# Reading a minibinder interface on peptide-methionine (S)-S-oxide reductase

The binder covers a surface of loops, short stretches of strand and a helical edge, where aromatic side chains lie among polar and charged ones. It belongs to a peptide-methionine (S)-S-oxide reductase from Bacteroidota.

Target sequence: MKKIGFGGGCHWCTEAIFQALHGVELVEQGWISSVSPYDTFSEAVIVHFTKDINLEVLIEVHLLTHSSASAHSMRDKYRSAVYYFDDNDKAVIESVIGKLALENDTSYITQVLPFVDFRLNSENYLNYYKKDKHKPFCLTNINPKLTAIRKKFGQQVRTDF

Starting minibinder, 91 residues: MTAMEILVEIVKSKDQKEKQRIFFDNQDLLPDELDEIMEVLEERGVLKEVKEKLRRLFPNPFPDNASVPSYFLQGGDISEESLEILEDFVR

The binder meets this surface with helices 2 and 4, the end of helix 3 and the loop that follows it. All structures and binding effects here are computed, not measured. Each candidate is made from the best design so far and compared with it, and mutations carry forward only where stated.

## Candidate 1: p.Gln20Leu + p.Phe23Asp

Computationally, this pair binds far less favorably than the start. In binder helix 2, Gln20 hydrogen-bonds to the backbone of target Phe41, and Phe23 rests on target Trp31. The variant cannot be placed reliably. Losing the hydrogen bond or putting a charge against the indole could each be responsible.

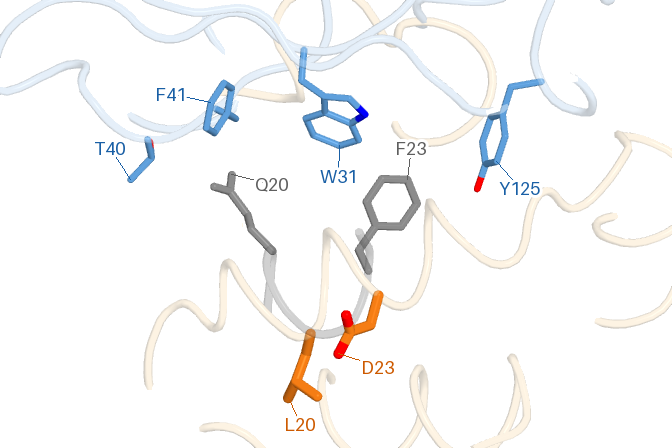
The p.Gln20Leu + p.Phe23Asp variant laid onto the earlier pose, with old side chains gray, new ones orange, and target Trp31, Thr40, Phe41 and Tyr125 blue. Only one of the repeated predictions is pictured each time, with dashes for its possible hydrogen bonds; the text goes by what most predictions agree on, which may be fewer bonds.

## Candidate 2: p.Pro69Leu

The p.Pro69Leu variant looks like a better binder in the prediction. Binder Pro69, in helix 4, has no lasting target contact, and leucine only grazes target Tyr125. The benefit may come from restoring a backbone amide to the helix. Leu69 carries forward.

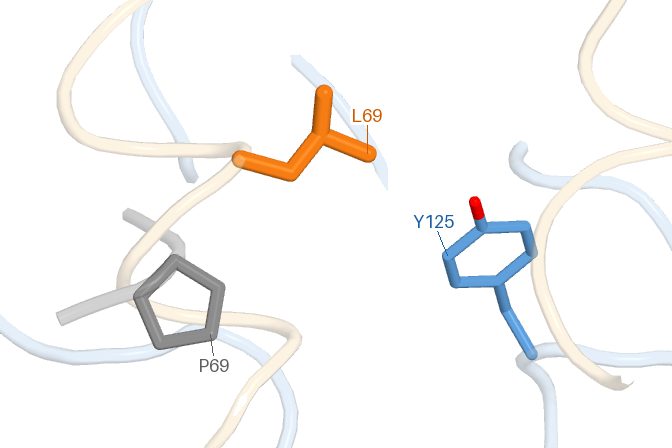
The p.Pro69Leu site beside target Tyr125.

## Candidate 3: p.Gln20Met + p.Gln74Asn

This pair amounts to a large predicted setback. Binder Met20 lies against target Trp31 and Phe41 but lacks glutamine's hydrogen bond. In helix 4, binder Gln74 bonds to target Ser42 and the Glu43 backbone, whereas the shorter asparagine bonds to the Glu43 side chain and leaves Trp31. Both positions give up backbone bonds, so the cost cannot be assigned to one.

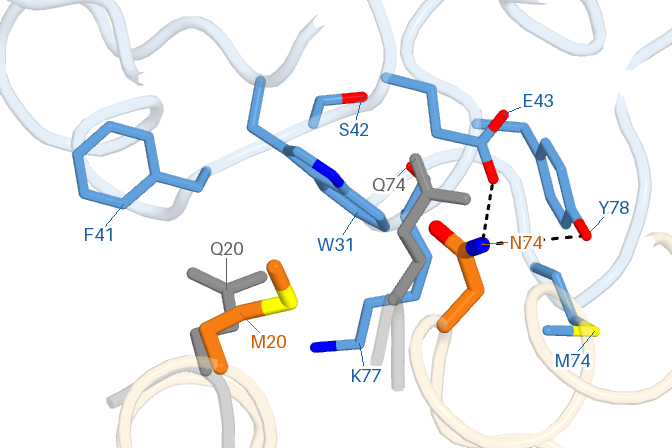
The p.Gln20Met + p.Gln74Asn sites with target Trp31, Phe41, Ser42 and Glu43.

## Candidate 4: p.Gln74Trp

Predicted affinity after p.Gln74Trp turns out far lower. The binder's glutamine fits against target Trp31, Glu43 and Tyr78 while making two hydrogen bonds. With tryptophan no dependable pose emerges, probably because the bulky ring cannot reproduce that polar fit.

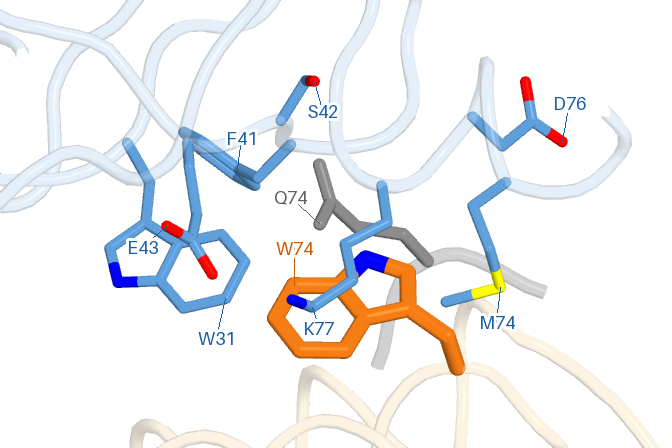
The p.Gln74Trp site among target Trp31, Ser42, Glu43 and Lys77.

## Candidate 5: p.Lys53Leu + p.Gln74Ala

Against the best design so far, this variant's modelled binding is judged worse. Binder position 53, in helix 3, holds no persistent target contact with either side chain. Binder Ala74 touches target Lys77 and Tyr78 but loses glutamine's hydrogen bonds, the likelier cause, though neither mutation is tested alone.

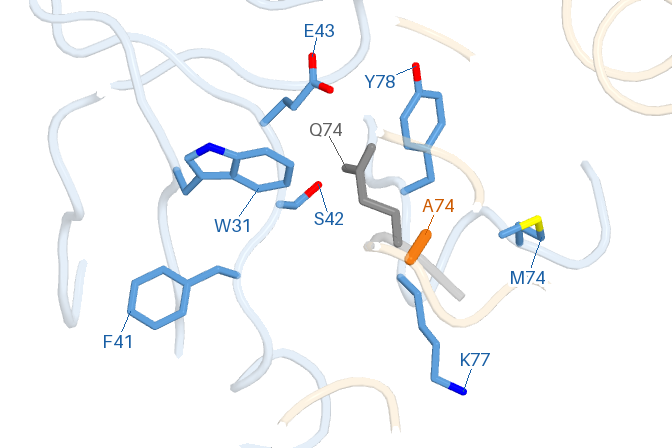
The p.Gln74Ala site with target Ser42, Glu43, Lys77 and Tyr78.

## Candidate 6: p.Lys17Tyr + p.Gly76Val

The binder carrying this pair is computed to bind less favorably. Its Tyr17, in helix 2, replaces a salt bridge to target Asp39 with a hydrogen bond and packing. Its loop residue 76 brushes target Met74 as glycine and Lys77 as valine. New hydrogen bonds appear elsewhere, but binder Gln74 loses its bond to target Ser42. The lost charge pair or a stiffer loop might explain the result.

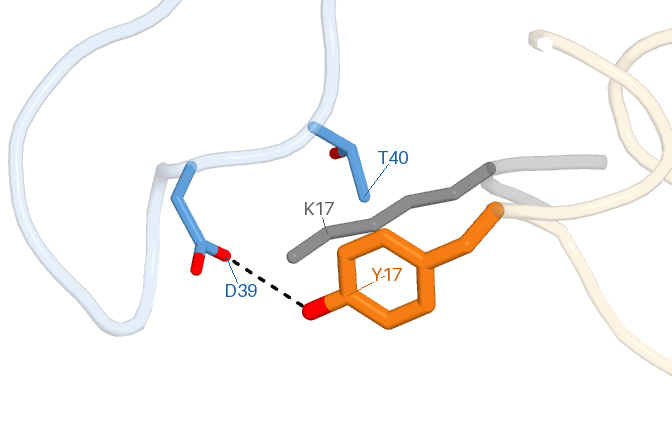
The p.Lys17Tyr site beside target Asp39 and Thr40.

## Candidate 7: p.Phe24Asp

In the model, p.Phe24Asp looks like a far worse binder. The binder's Phe24 reaches from helix 2 to target Trp31, Phe41 and Arg119, and with aspartate the complex has no convincing arrangement. A small carboxylate presumably cannot cover this largely aromatic patch, even with an arginine nearby.

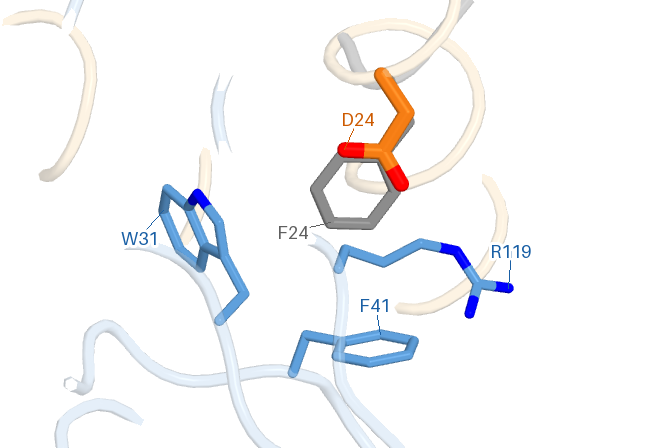
The p.Phe24Asp variant laid onto the earlier pose, with target Trp31, Phe41 and Arg119.

## Candidate 8: p.Asp64Ser

The computed verdict on p.Asp64Ser is an improvement. This binder loop residue skims target Trp12, Tyr128 and Phe137 as aspartate, and Asp132 and His134 as serine. Elsewhere, binder Gln27 gains a hydrogen bond to target Ser122, and binder Leu34 and Asp35 settle against target Tyr128. Removing the charge may help helix 2 seat. Ser64 carries forward with Leu69.

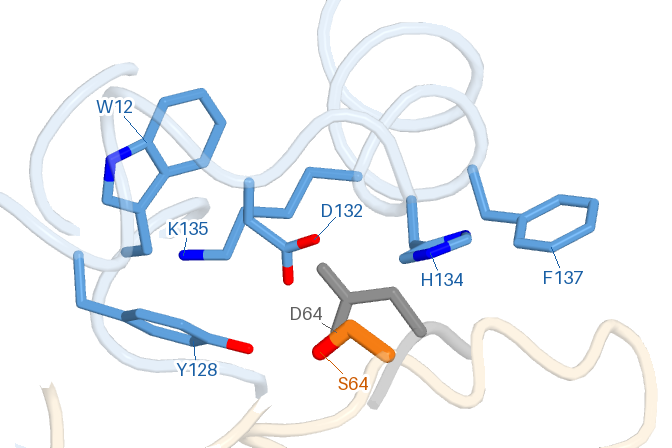
The p.Asp64Ser site with target Trp12, Tyr128, Asp132, His134 and Phe137.

## Candidate 9: p.Leu34Phe

Modelled affinity following p.Leu34Phe comes out lower. Leucine in binder helix 2 leans on target Tyr128, whereas phenylalanine finds no stable partner. Binder Phe62 and Ala66 also lose their contacts with target Phe137 and Tyr128, respectively, suggesting that the larger ring disturbs neighboring packing.

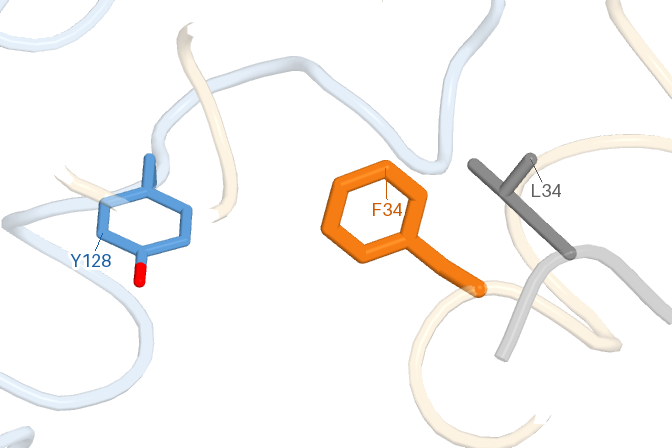
The p.Leu34Phe site beside target Tyr128.

## Candidate 10: p.Gln74Asn

Compared with the best design so far, p.Gln74Asn alone is predicted to bind far worse. Asparagine still touches target Trp31 and Tyr78, but trades the bonds to target Ser42 and the Glu43 backbone for one to the Glu43 side chain. The amide is unchanged and just one methylene closer to the helix, so reach appears to matter.

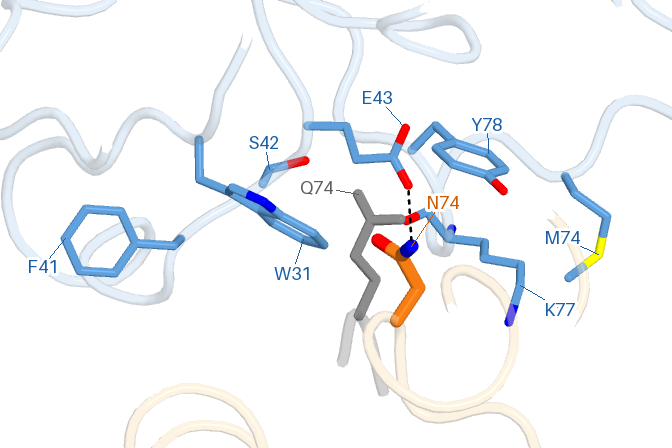
The p.Gln74Asn site among target Trp31, Ser42, Glu43 and Tyr78.

## Candidate 11: p.Phe62Met + p.Ser64His

Computationally, this pair of loop mutations binds less favorably. Binder residue 62 loses its contact with target Phe137, while His64 picks up target Trp12 and Phe137. That exchange apparently does not compensate, and hydrogen bonds from helix 2 to target Ser122 and Asn124 also disappear. Either mutation could be responsible.

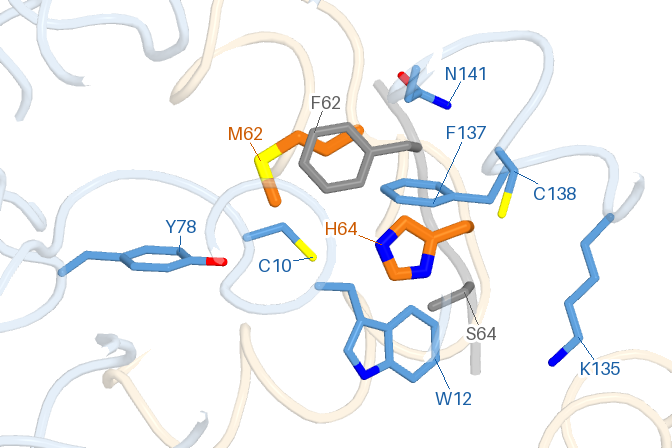
The p.Phe62Met + p.Ser64His sites with target Trp12, Phe137 and Asn141.

## Candidate 12: p.Gln27Thr

The p.Gln27Thr variant looks like a much weaker binder in the prediction. From binder helix 2, Gln27 hydrogen-bonds to both the backbone and side chain of target Ser122, which threonine scarcely reaches. The short, branched side chain probably cannot span the gap.

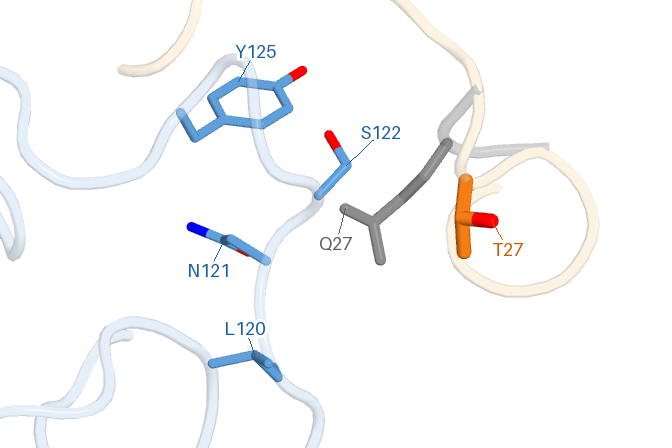
The p.Gln27Thr site with target Asn121, Ser122 and Tyr125.

## Candidate 13: p.Phe23Leu

For p.Phe23Leu, the prediction is a large setback. Binder Phe23 bridges target Trp31 and Tyr125, but leucine retains only Trp31, and binder Gln27 loses part of its hold on target Ser122. Hydrophobicity alone seems insufficient without the ring's breadth.

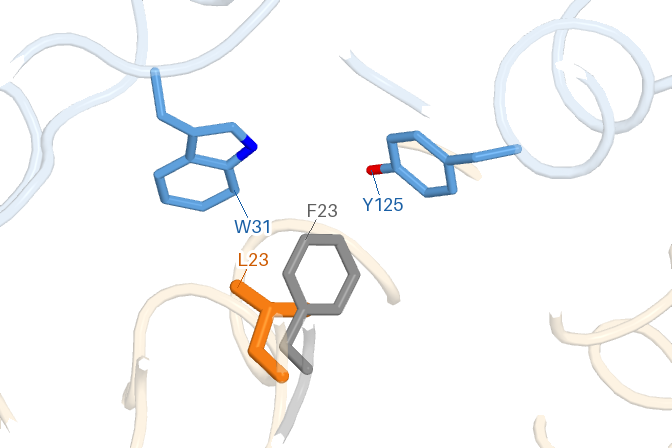
The p.Phe23Leu site with target Trp31 and Tyr125.

## Candidate 14: p.Asp35Phe

Computed affinity after p.Asp35Phe falls sharply. Asp35, in binder helix 2, hydrogen-bonds to target Tyr128, although it lies near the like charge of target Asp132. Phenylalanine meets target Trp12 instead, and binder Pro31 and Leu34 both let go of Tyr128. Those losses seem to outweigh any relief of repulsion.

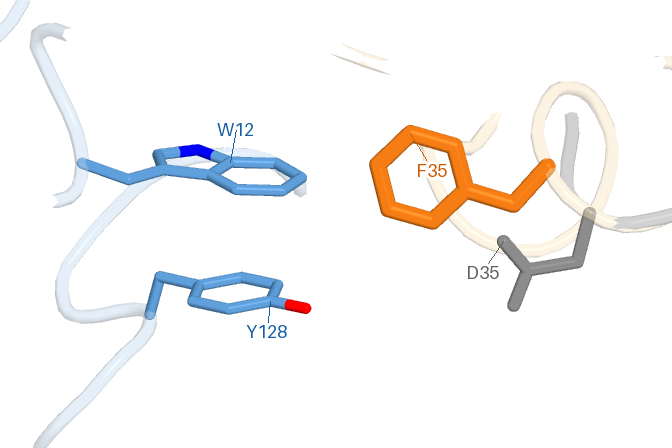
The p.Asp35Phe site, with the old binder laid onto the new pose, beside target Trp12 and Tyr128.

## Candidate 15: p.Arg56Glu + p.Leu73Val

Set against the best design so far, this variant's predicted binding is judged better. Binder Arg56, in helix 3, has no sustained target contact, and glutamate only brushes target His72. Binder residue 73, in helix 4, rests on target Trp31 before and after. Elsewhere, binder Gln27 gains a hydrogen bond to target Asn121, and binder Leu57 reaches target Tyr78. The local contacts explain little, and neither mutation can be credited alone. Both carry forward.

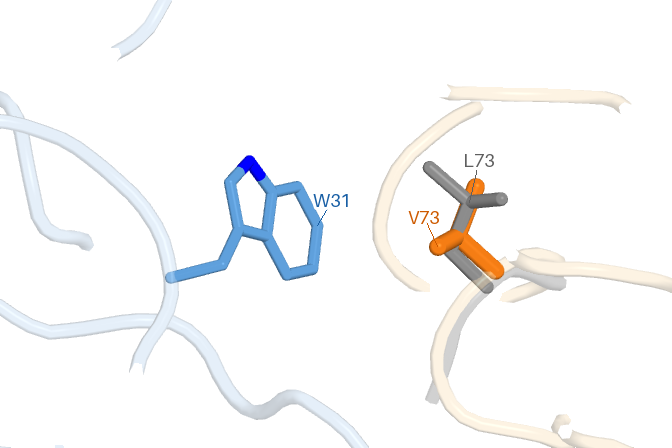
The p.Leu73Val site beside target Trp31.

## Candidate 16: p.Phe23Val + p.Phe58Asp

The binder carrying this pair is computed to bind far less favorably. Its Val23 holds neither target Trp31 nor Tyr125. Its loop residue Phe58 covers target Gly8, Gly9 and Tyr78, whereas aspartate hydrogen-bonds to target Ser67. Losing either aromatic face could be costly.

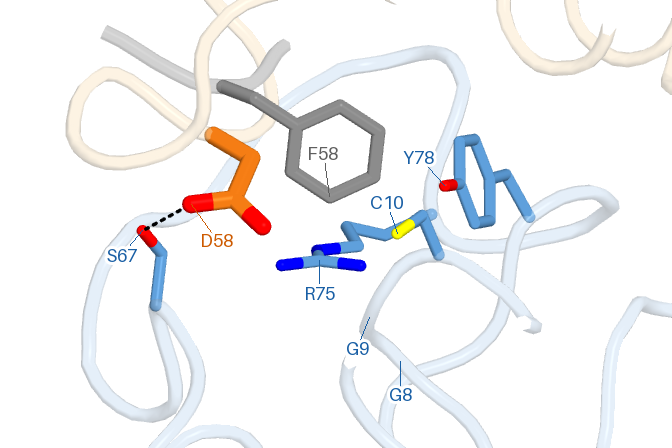
The p.Phe58Asp site with target Gly8, Gly9, Ser67 and Tyr78.

## The final design and what the target wants

The best design overall is candidate 15, carrying p.Arg56Glu + p.Asp64Ser + p.Pro69Leu + p.Leu73Val. It is predicted to bind far better than the start, with a confidently modelled interface.

Final sequence: MTAMEILVEIVKSKDQKEKQRIFFDNQDLLPDELDEIMEVLEERGVLKEVKEKLRELFPNPFPSNASVLSYFVQGGDISEESLEILEDFVR

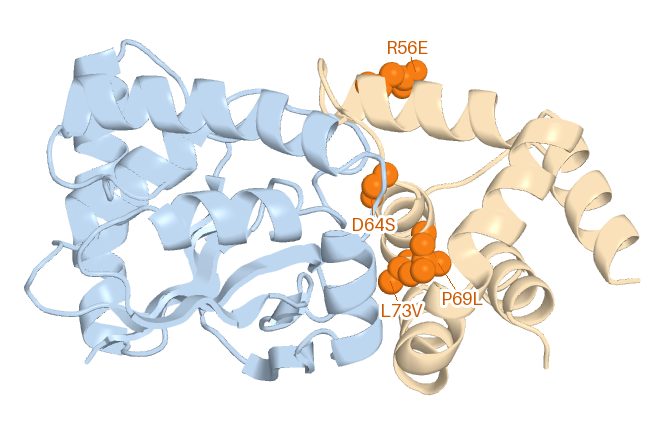
The final complex, with the target pale blue, the binder pale orange and side chains that differ from the start as orange spheres.

The predictions favor aromatic rings at binder positions 23 and 24, spanning target Trp31, Phe41 and Tyr125. They also favor glutamine at binder positions 27 and 74, long enough to hydrogen-bond to target Ser122 and to target Ser42 and the Glu43 backbone, respectively. Against target Tyr128, binder Leu34 and Asp35 are both preferred to phenylalanine.

Support for keeping binder Lys17, Gln20, Phe58 and Phe62 is less direct, because each changes only alongside another mutation. At the margins, the models prefer binder Ser64, Leu69 and the Glu56 and Val73 pair. They argue against shortening the two central glutamines, putting bulky rings at binder positions 34, 35 or 74, and replacing the central phenylalanines with smaller or acidic side chains.